Scientist: The target is the Co-chaperone DjlA N-terminal domain-containing protein from Cyanophyceae: MLLFEKAKELLHYSENEQAQDEAIIDLLYLVMLSDKAIKLSEQDFVTDYVSSLDLPSKHSWEFYINAALPKVRTALQSQEKTEALLLDISDRLKHHNLRNLALEVVQELIQVDSTIAVEESALVEKIRQRFGF

The starting nanobody, numbered sequentially along its chain, is: QVQLQESGGGLVQPGGSLRLSCAASGSSRILLRMGWYRQVPGKERELVATITVNGRTKFADSARGRFTISRGNAKNTVYLQMNNLKPEDTAVYYCWSFSGSRASRETWGQGTQVTVSS

This is the structural model for those sequences.
């Protein structure tokens, strides 16, 4: 990507948009890792979602995934820590349209291979309630 | 399989406007990105504009400032509003989509002709 084009992208990408993108990424990883089973189809979906975002060109999608994993793994150590991360995510996604989008993406993730874990279903319902649905 | 259906192409005079529409069907999967490419005979397809599921847009330099892109309420439709059209905008315009589905990660429409001439 040309340096001039990189500068244009940074001028149109705000800190709020970055925080919102990161919140949805955190949410996707929280759901995907909640059942301790690794599904390749879910990994592929999350990778495709992240790659489809128009993130600043200086950062690879791997940089953003690497930032999310330690946060999510810590959150999954207990119900209390999971609730704390969900509260933080909801604070970064205050607008109803963003919460609806986030929930739609999560629902697509858990349905990607027609197999839904009990842990994923329970967590999605908790997300729905916290987002006001 | 996702199927894309374009409409809105045609003949227009320089300085005129056209609105292209594209509707996706045949899949329940969320479309993570949609957009438009164009092709002049004998040349490769080139990006015109894309829009993400959360509404972020990207434009080719040739389109910036004259074209706008949007998605419909159901997120399965994309529109390209083309203003101040020039003869060099004459091309076949293809709808394009990207999904998280292994079966149809990238899908192209059949194309719609846009001709700008006096």
């Amino acid at each position: 990507m040309l340096l001039f084009e990189k500068a244009k992208e940074l001028l149109h990408y705000s800190e709020n948009e970055q925080a919102q993108d990161e919140a949805i990424i955190d949410l996707l990883y929280l759901v995907m890792l909640s059942d301790k089973a690794i599904k390749l189809s879910e990994q592929d979906f999350v990778t495709d979602y992240v790659s489809s975002l128009d993130l600043p060109s200086k950062h690879s999608w791997e940089f953003y995934i690497n930032a999310a994993l330690p946060k999510v793994r810590t959150a999954l150590q207990s119900q209390e820590k999971t609730e704390a991360l969900l509260l933080d995510i909801s604070d970064r996604l205050k607008h109803h349209n963003l919460r609806n989008l986030a929930l739609e993406v999560v629902q697509e993730l858990i349905q990607v291979d027609s197999t839904i874990a009990v842990e994923e279903s329970a967590l999605v319902e908790k997300i729905r309630q916290r987002f006001g649905f | 399989q996702v199927q894309l259906q374009e409409s809105g192409g045609g003949l227009v005079q320089p300085g005129g406007s056209l609105r292209l529409s594209c509707a996706a069907s045949g899949s329940s999967r969320i479309l993570l990105r949609m957009g438009w490419y164009r092709q002049v005979p004998g040349k490769e397809r080139e990006l015109v504009a894309t829009i993400t599921v959360n509404g972020r847009t990207k434009f080719a330099d040739s389109a910036r400032g004259r074209f706008t892109i949007s998605r419909g309420n159901a997120k399965n439709t994309v529109y390209l509003q083309m203003n101040n059209l020039k003869p060099e905008d004459t091309a076949v315009y293809y709808c394009w989509s990207f999904s998280g589905s292994r079966a149809s990660r990238e899908t192209w429409g059949q194309g719609t002709q846009v001709t700008v001439s006096s």

Colleague: All structures and binding changes here are computed by a model, not measured.

Scientist: What does the first trial, R56P in the binder's CDR2, do?

Colleague: Predicted affinity falls. R56 forms salt bridges with the target's E17 and D21, and also packs against E17 and hydrogen-bonds to its backbone. Proline has neither the charge nor the reach, and the variant finds no reliable pose.

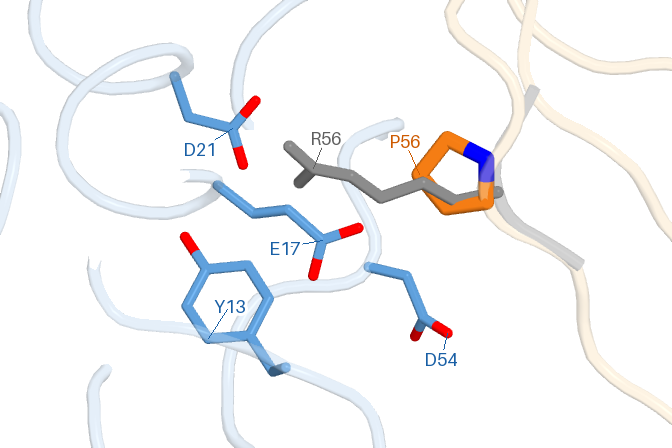
R56P laid onto the parent's pose near target E17 and D21, with the old side chain gray, the new one orange and target residues blue. Throughout, dashed lines are the polar contacts of just the one model drawn; the discussion ignores those that don't recur across predictions.

Scientist: And R29S, in CDR1?

Colleague: It is a poorer predicted binder. R29 pairs with the target's E108, packs against E108 and V112, and hydrogen-bonds to V112's backbone. Short, neutral serine probably cannot replace that, and the placement becomes uncertain.

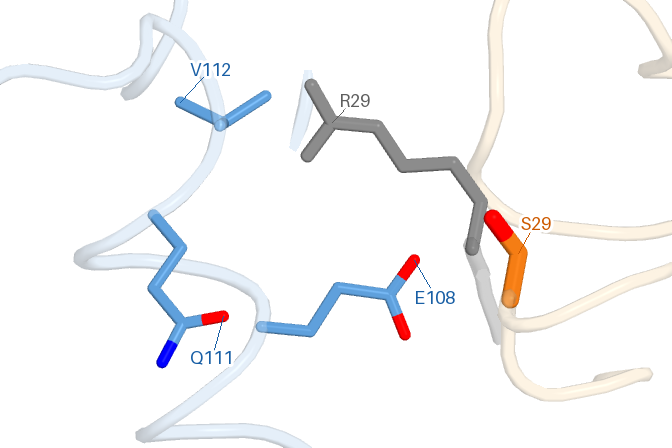
R29S beside target E108, Q111 and V112.

Scientist: What about leucine at 56, R56L?

Colleague: The modelled interface deteriorates, with no dependable pose. Leucine is easier on a backbone than proline but is also uncharged, suggesting that the target's acidic E17 and D21 favor a positive partner.

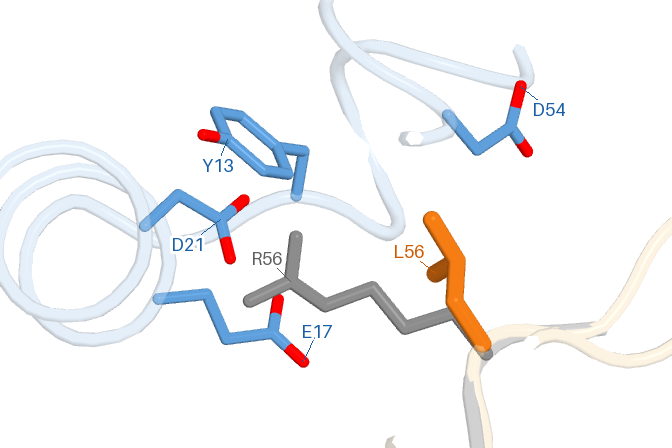
R56L overlaid on the parent's pose near target E17 and D21.

Scientist: How do R33Y in CDR1 and F98L in CDR3 fare together?

Colleague: By the model, binding is less likely. R33 pairs with the target's D54 and hydrogen-bonds to the backbone of its S52, while F98 rests on target D48 and S52. The swaps remove a charge and a ring's flat face. The pose is unresolved, and either could be responsible.

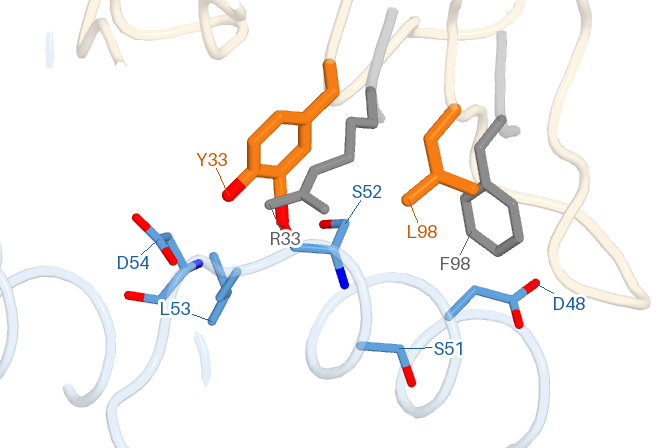
R33Y and F98L near target D48, S52 and D54.

Scientist: And L32A in CDR1 with V53Y in CDR2?

Colleague: Predicted affinity drops. L32 lies against the target's D48, Y49 and S52, and V53 against its L101. Alanine may leave a gap, or tyrosine may crowd the site; without a trustworthy pose, neither explanation can be singled out.

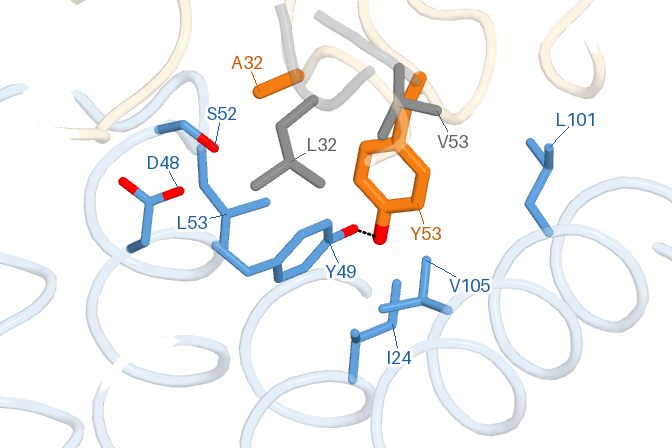
L32A and V53Y near target D48, Y49, S52 and L101.

Scientist: What happens with I30L in CDR1 plus N54Q in CDR2?

Colleague: The modelled interface improves, and this becomes the parent. I30 packs against target F45 and E108; L30 meets V105 and E108, with a backbone hydrogen bond to the latter. The longer Q54 trades N54's hydrogen bond to target D21 for bonds to Y49 and S52, keeps L101, and adds packing on Y49 and L53. These gains seem to outweigh contacts lost by the binder's R29, L32 and R56, though neither swap can take sole credit.

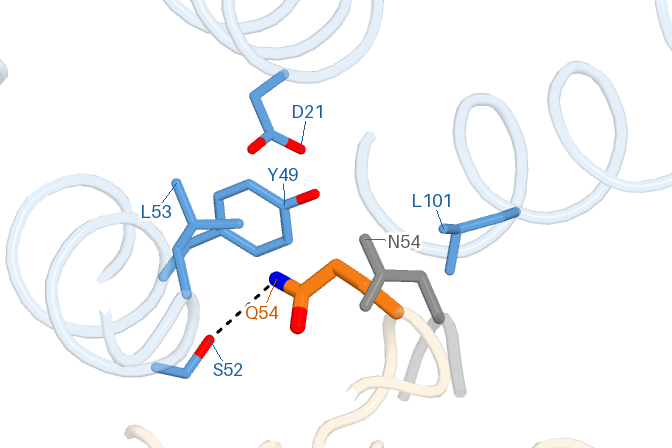
N54Q among target D21, Y49, S52, L53 and L101.

Scientist: What about R33D on that parent?

Colleague: Predicted affinity falls sharply, and no convincing pose emerges. R33 leans on the target's S52 and pairs with its D54. Aspartate reverses the charge, presumably turning attraction into repulsion.

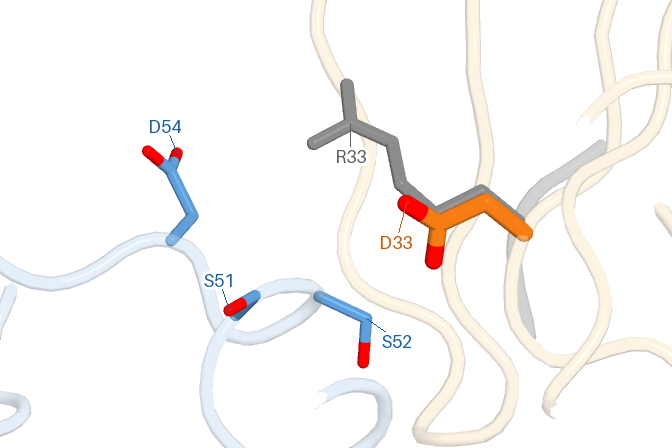
R33D beside target S51, S52 and D54.

Scientist: And a ring at 30, L30F?

Colleague: That gives a poorer predicted binder. Phenylalanine keeps target V105 and E108 and reaches L101 and E104, but the backbone hydrogen bond disappears. The pose shifts, and the binder's Q54 stops packing on target Y49. The extra bulk seems to disturb the fit.

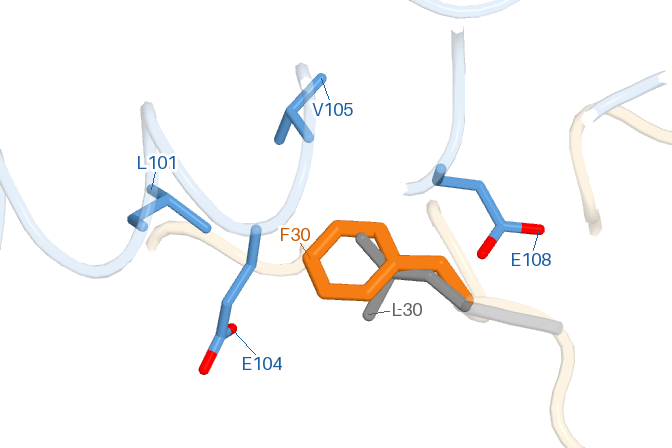
L30F against target L101, E104, V105 and E108.

Scientist: What does R105T do in CDR3?

Colleague: Predicted affinity is essentially unchanged, so the parent stays. R105's salt bridge with target D48 goes, and threonine makes no lasting contact. R33's bridge to target D54 goes too. The contacts don't explain why this costs so little.

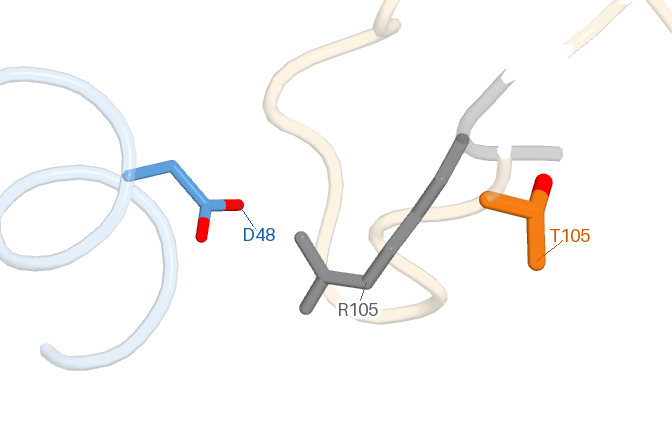
R105T near target D48.

Scientist: How about R29K with L30P?

Colleague: The pair is much less likely to bind, by the model, and has no settled pose. In the parent, both residues grip the target's E108. Lysine keeps the charge, while proline restricts the loop and lacks a backbone NH. That could upset the grip, but this trial cannot separate the swaps.

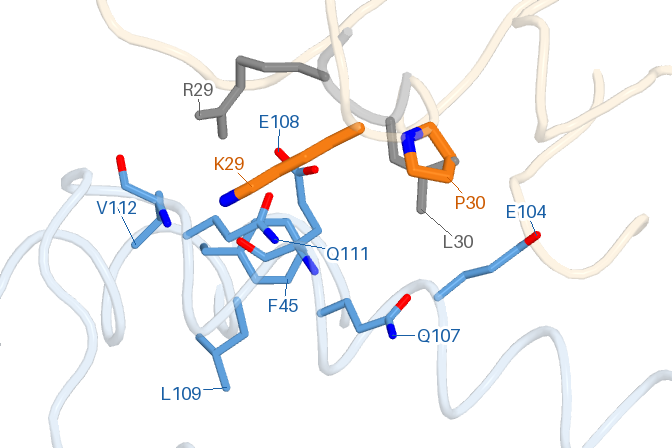
R29K and L30P superimposed on the parent's pose near target E108 and V112.

Scientist: And T52R, in CDR2?

Colleague: The modelled interface deteriorates. T52 only grazes the target's S52 and D54, whereas arginine pairs with its D21 and packs on its L53. The binder's R56 also regains packing on target E17. However, the pose moves, R33 loses its salt bridge and Q54 leaves target L53, so the rearrangement may cost more than it brings.

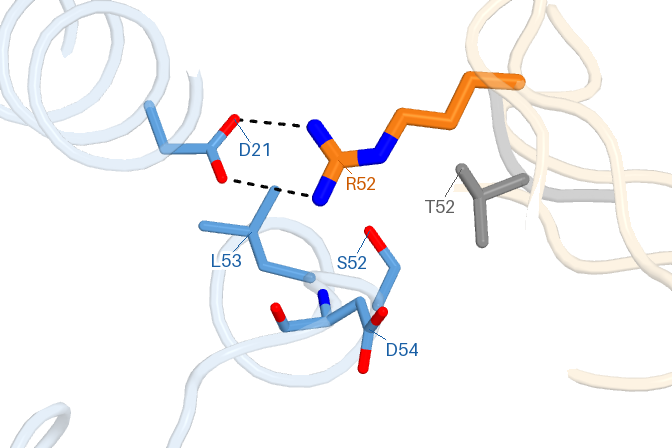
T52R among target D21, S52, L53 and D54.

Scientist: What about R56K together with G100Y in CDR3?

Colleague: Predicted affinity falls steeply, leaving no reliable placement. R56 pairs with target D21, and G100 just brushes target D48. Lysine keeps the charge but changes the bonding geometry, and tyrosine adds bulk where there may be little room. Either might be the cause.

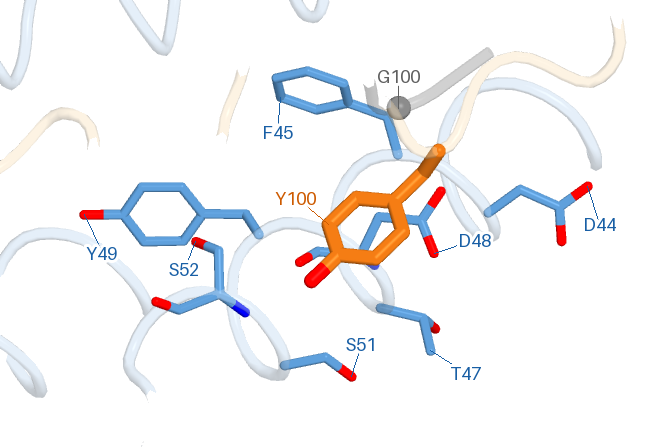
G100Y laid onto the parent's pose near target D44, D48 and S51.

Scientist: And L30G?

Colleague: It is a far poorer predicted binder, with an uncertain pose. Glycine removes the side chain that covers target V105 and E108 and probably loosens the loop. Taken with phenylalanine, this suggests a preference for medium size.

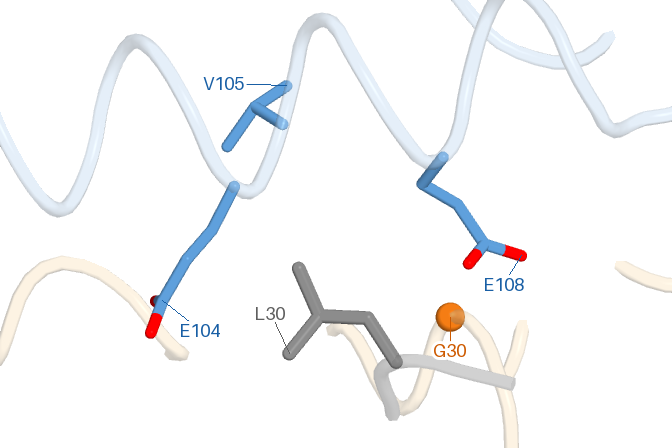
L30G overlaid on the parent's pose beside target E104, V105 and E108.

Scientist: How do L32F and R33P fare?

Colleague: Binding becomes less likely in the model, which cannot place the variant with confidence. L32 now sits against target F45, D48 and Y49, where a ring may fit awkwardly. Proline removes R33's charge opposite target D54 and constrains the backbone. Their separate effects are unknown.

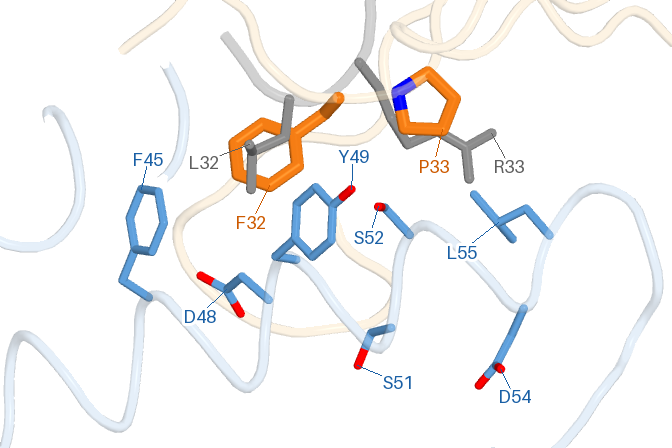
L32F and R33P near target F45, Y49, S52 and D54.

Scientist: What about glutamine at 52, T52Q?

Colleague: Predicted affinity rises, making this the parent. Q52 itself only skims the target's S52 and L53. Elsewhere, R56 regains packing and a salt bridge with target E17, and F98 packs on target S52, while R33 and Q54 lose some packing. The benefit may be indirect, with glutamine easier to accommodate than arginine.

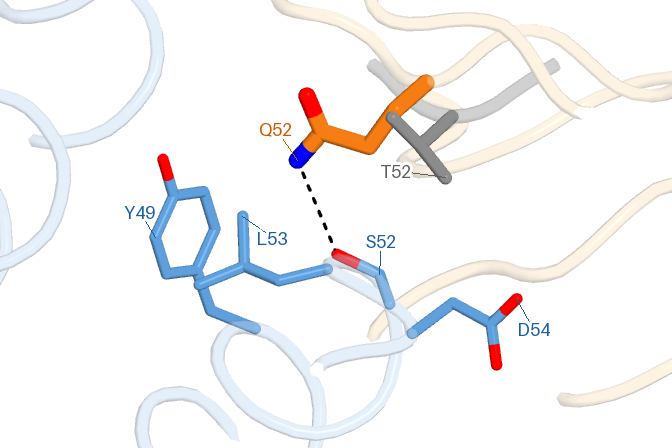
T52Q beside target Y49, S52, L53 and D54.

Scientist: And R33K?

Colleague: It is a better predicted binder and is carried forward. In this parent, R33 only hydrogen-bonds to the backbone of target S52. Lysine packs against that serine and restores the salt bridge with target D54, while R29 gains a hydrogen bond to the backbone of target Q111. A slimmer positive side chain seems to fit better here.

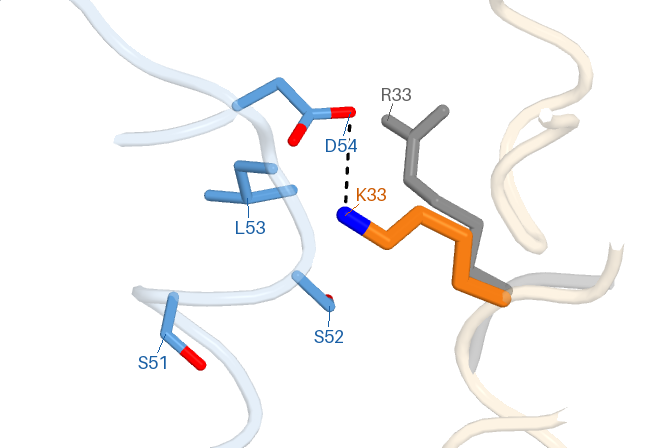
R33K next to target S52 and D54.

Scientist: Which design is best overall?

Colleague: The one carrying I30L, R33K, T52Q and N54Q. It has a confidently modelled interface and is a far better predicted binder than the start: QVQLQESGGGLVQPGGSLRLSCAASGSSRLLLKMGWYRQVPGKERELVATIQVQGRTKFADSARGRFTISRGNAKNTVYLQMNNLKPEDTAVYYCWSFSGSRASRETWGQGTQVTVSS

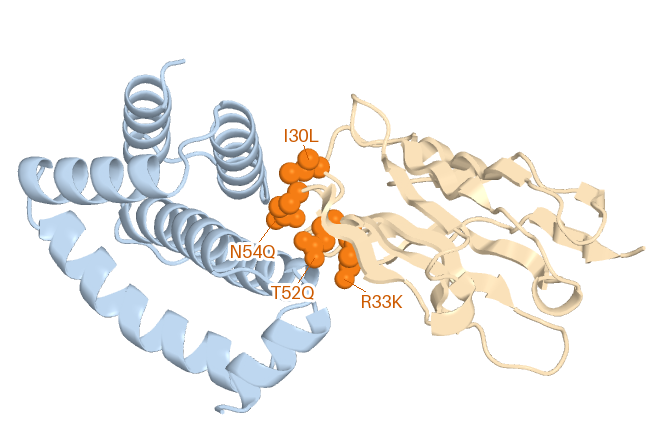
The final complex, with the target pale blue, the binder pale orange and side chains that differ from the start as orange spheres.

Scientist: So what does this target want from a binder?

Colleague: The predictions favor positive side chains facing its acidic residues: the binder's R29 at target E108, K33 at D54, and R56 at E17 and D21. Binder R102, R105 and framework K75 also pair with target D44, D48 and E104 respectively, though R105 appears dispensable and the other two are untested.

They also favor moderate hydrophobic bulk, especially L30 against target V105 and E108. Binder L32, V53 and F98 add packing, but are only ever swapped in pairs. Neutral glutamines suit binder positions 52 and 54: in the final model, Q52 hydrogen-bonds to the backbone of target L53, and Q54 to target Y49.

The predictions argue against removing the charge at 29 or 56, an acid at 33, glycine or phenylalanine at 30, and arginine at 52. Every proline variant also fares worse, though only R56P tests proline alone.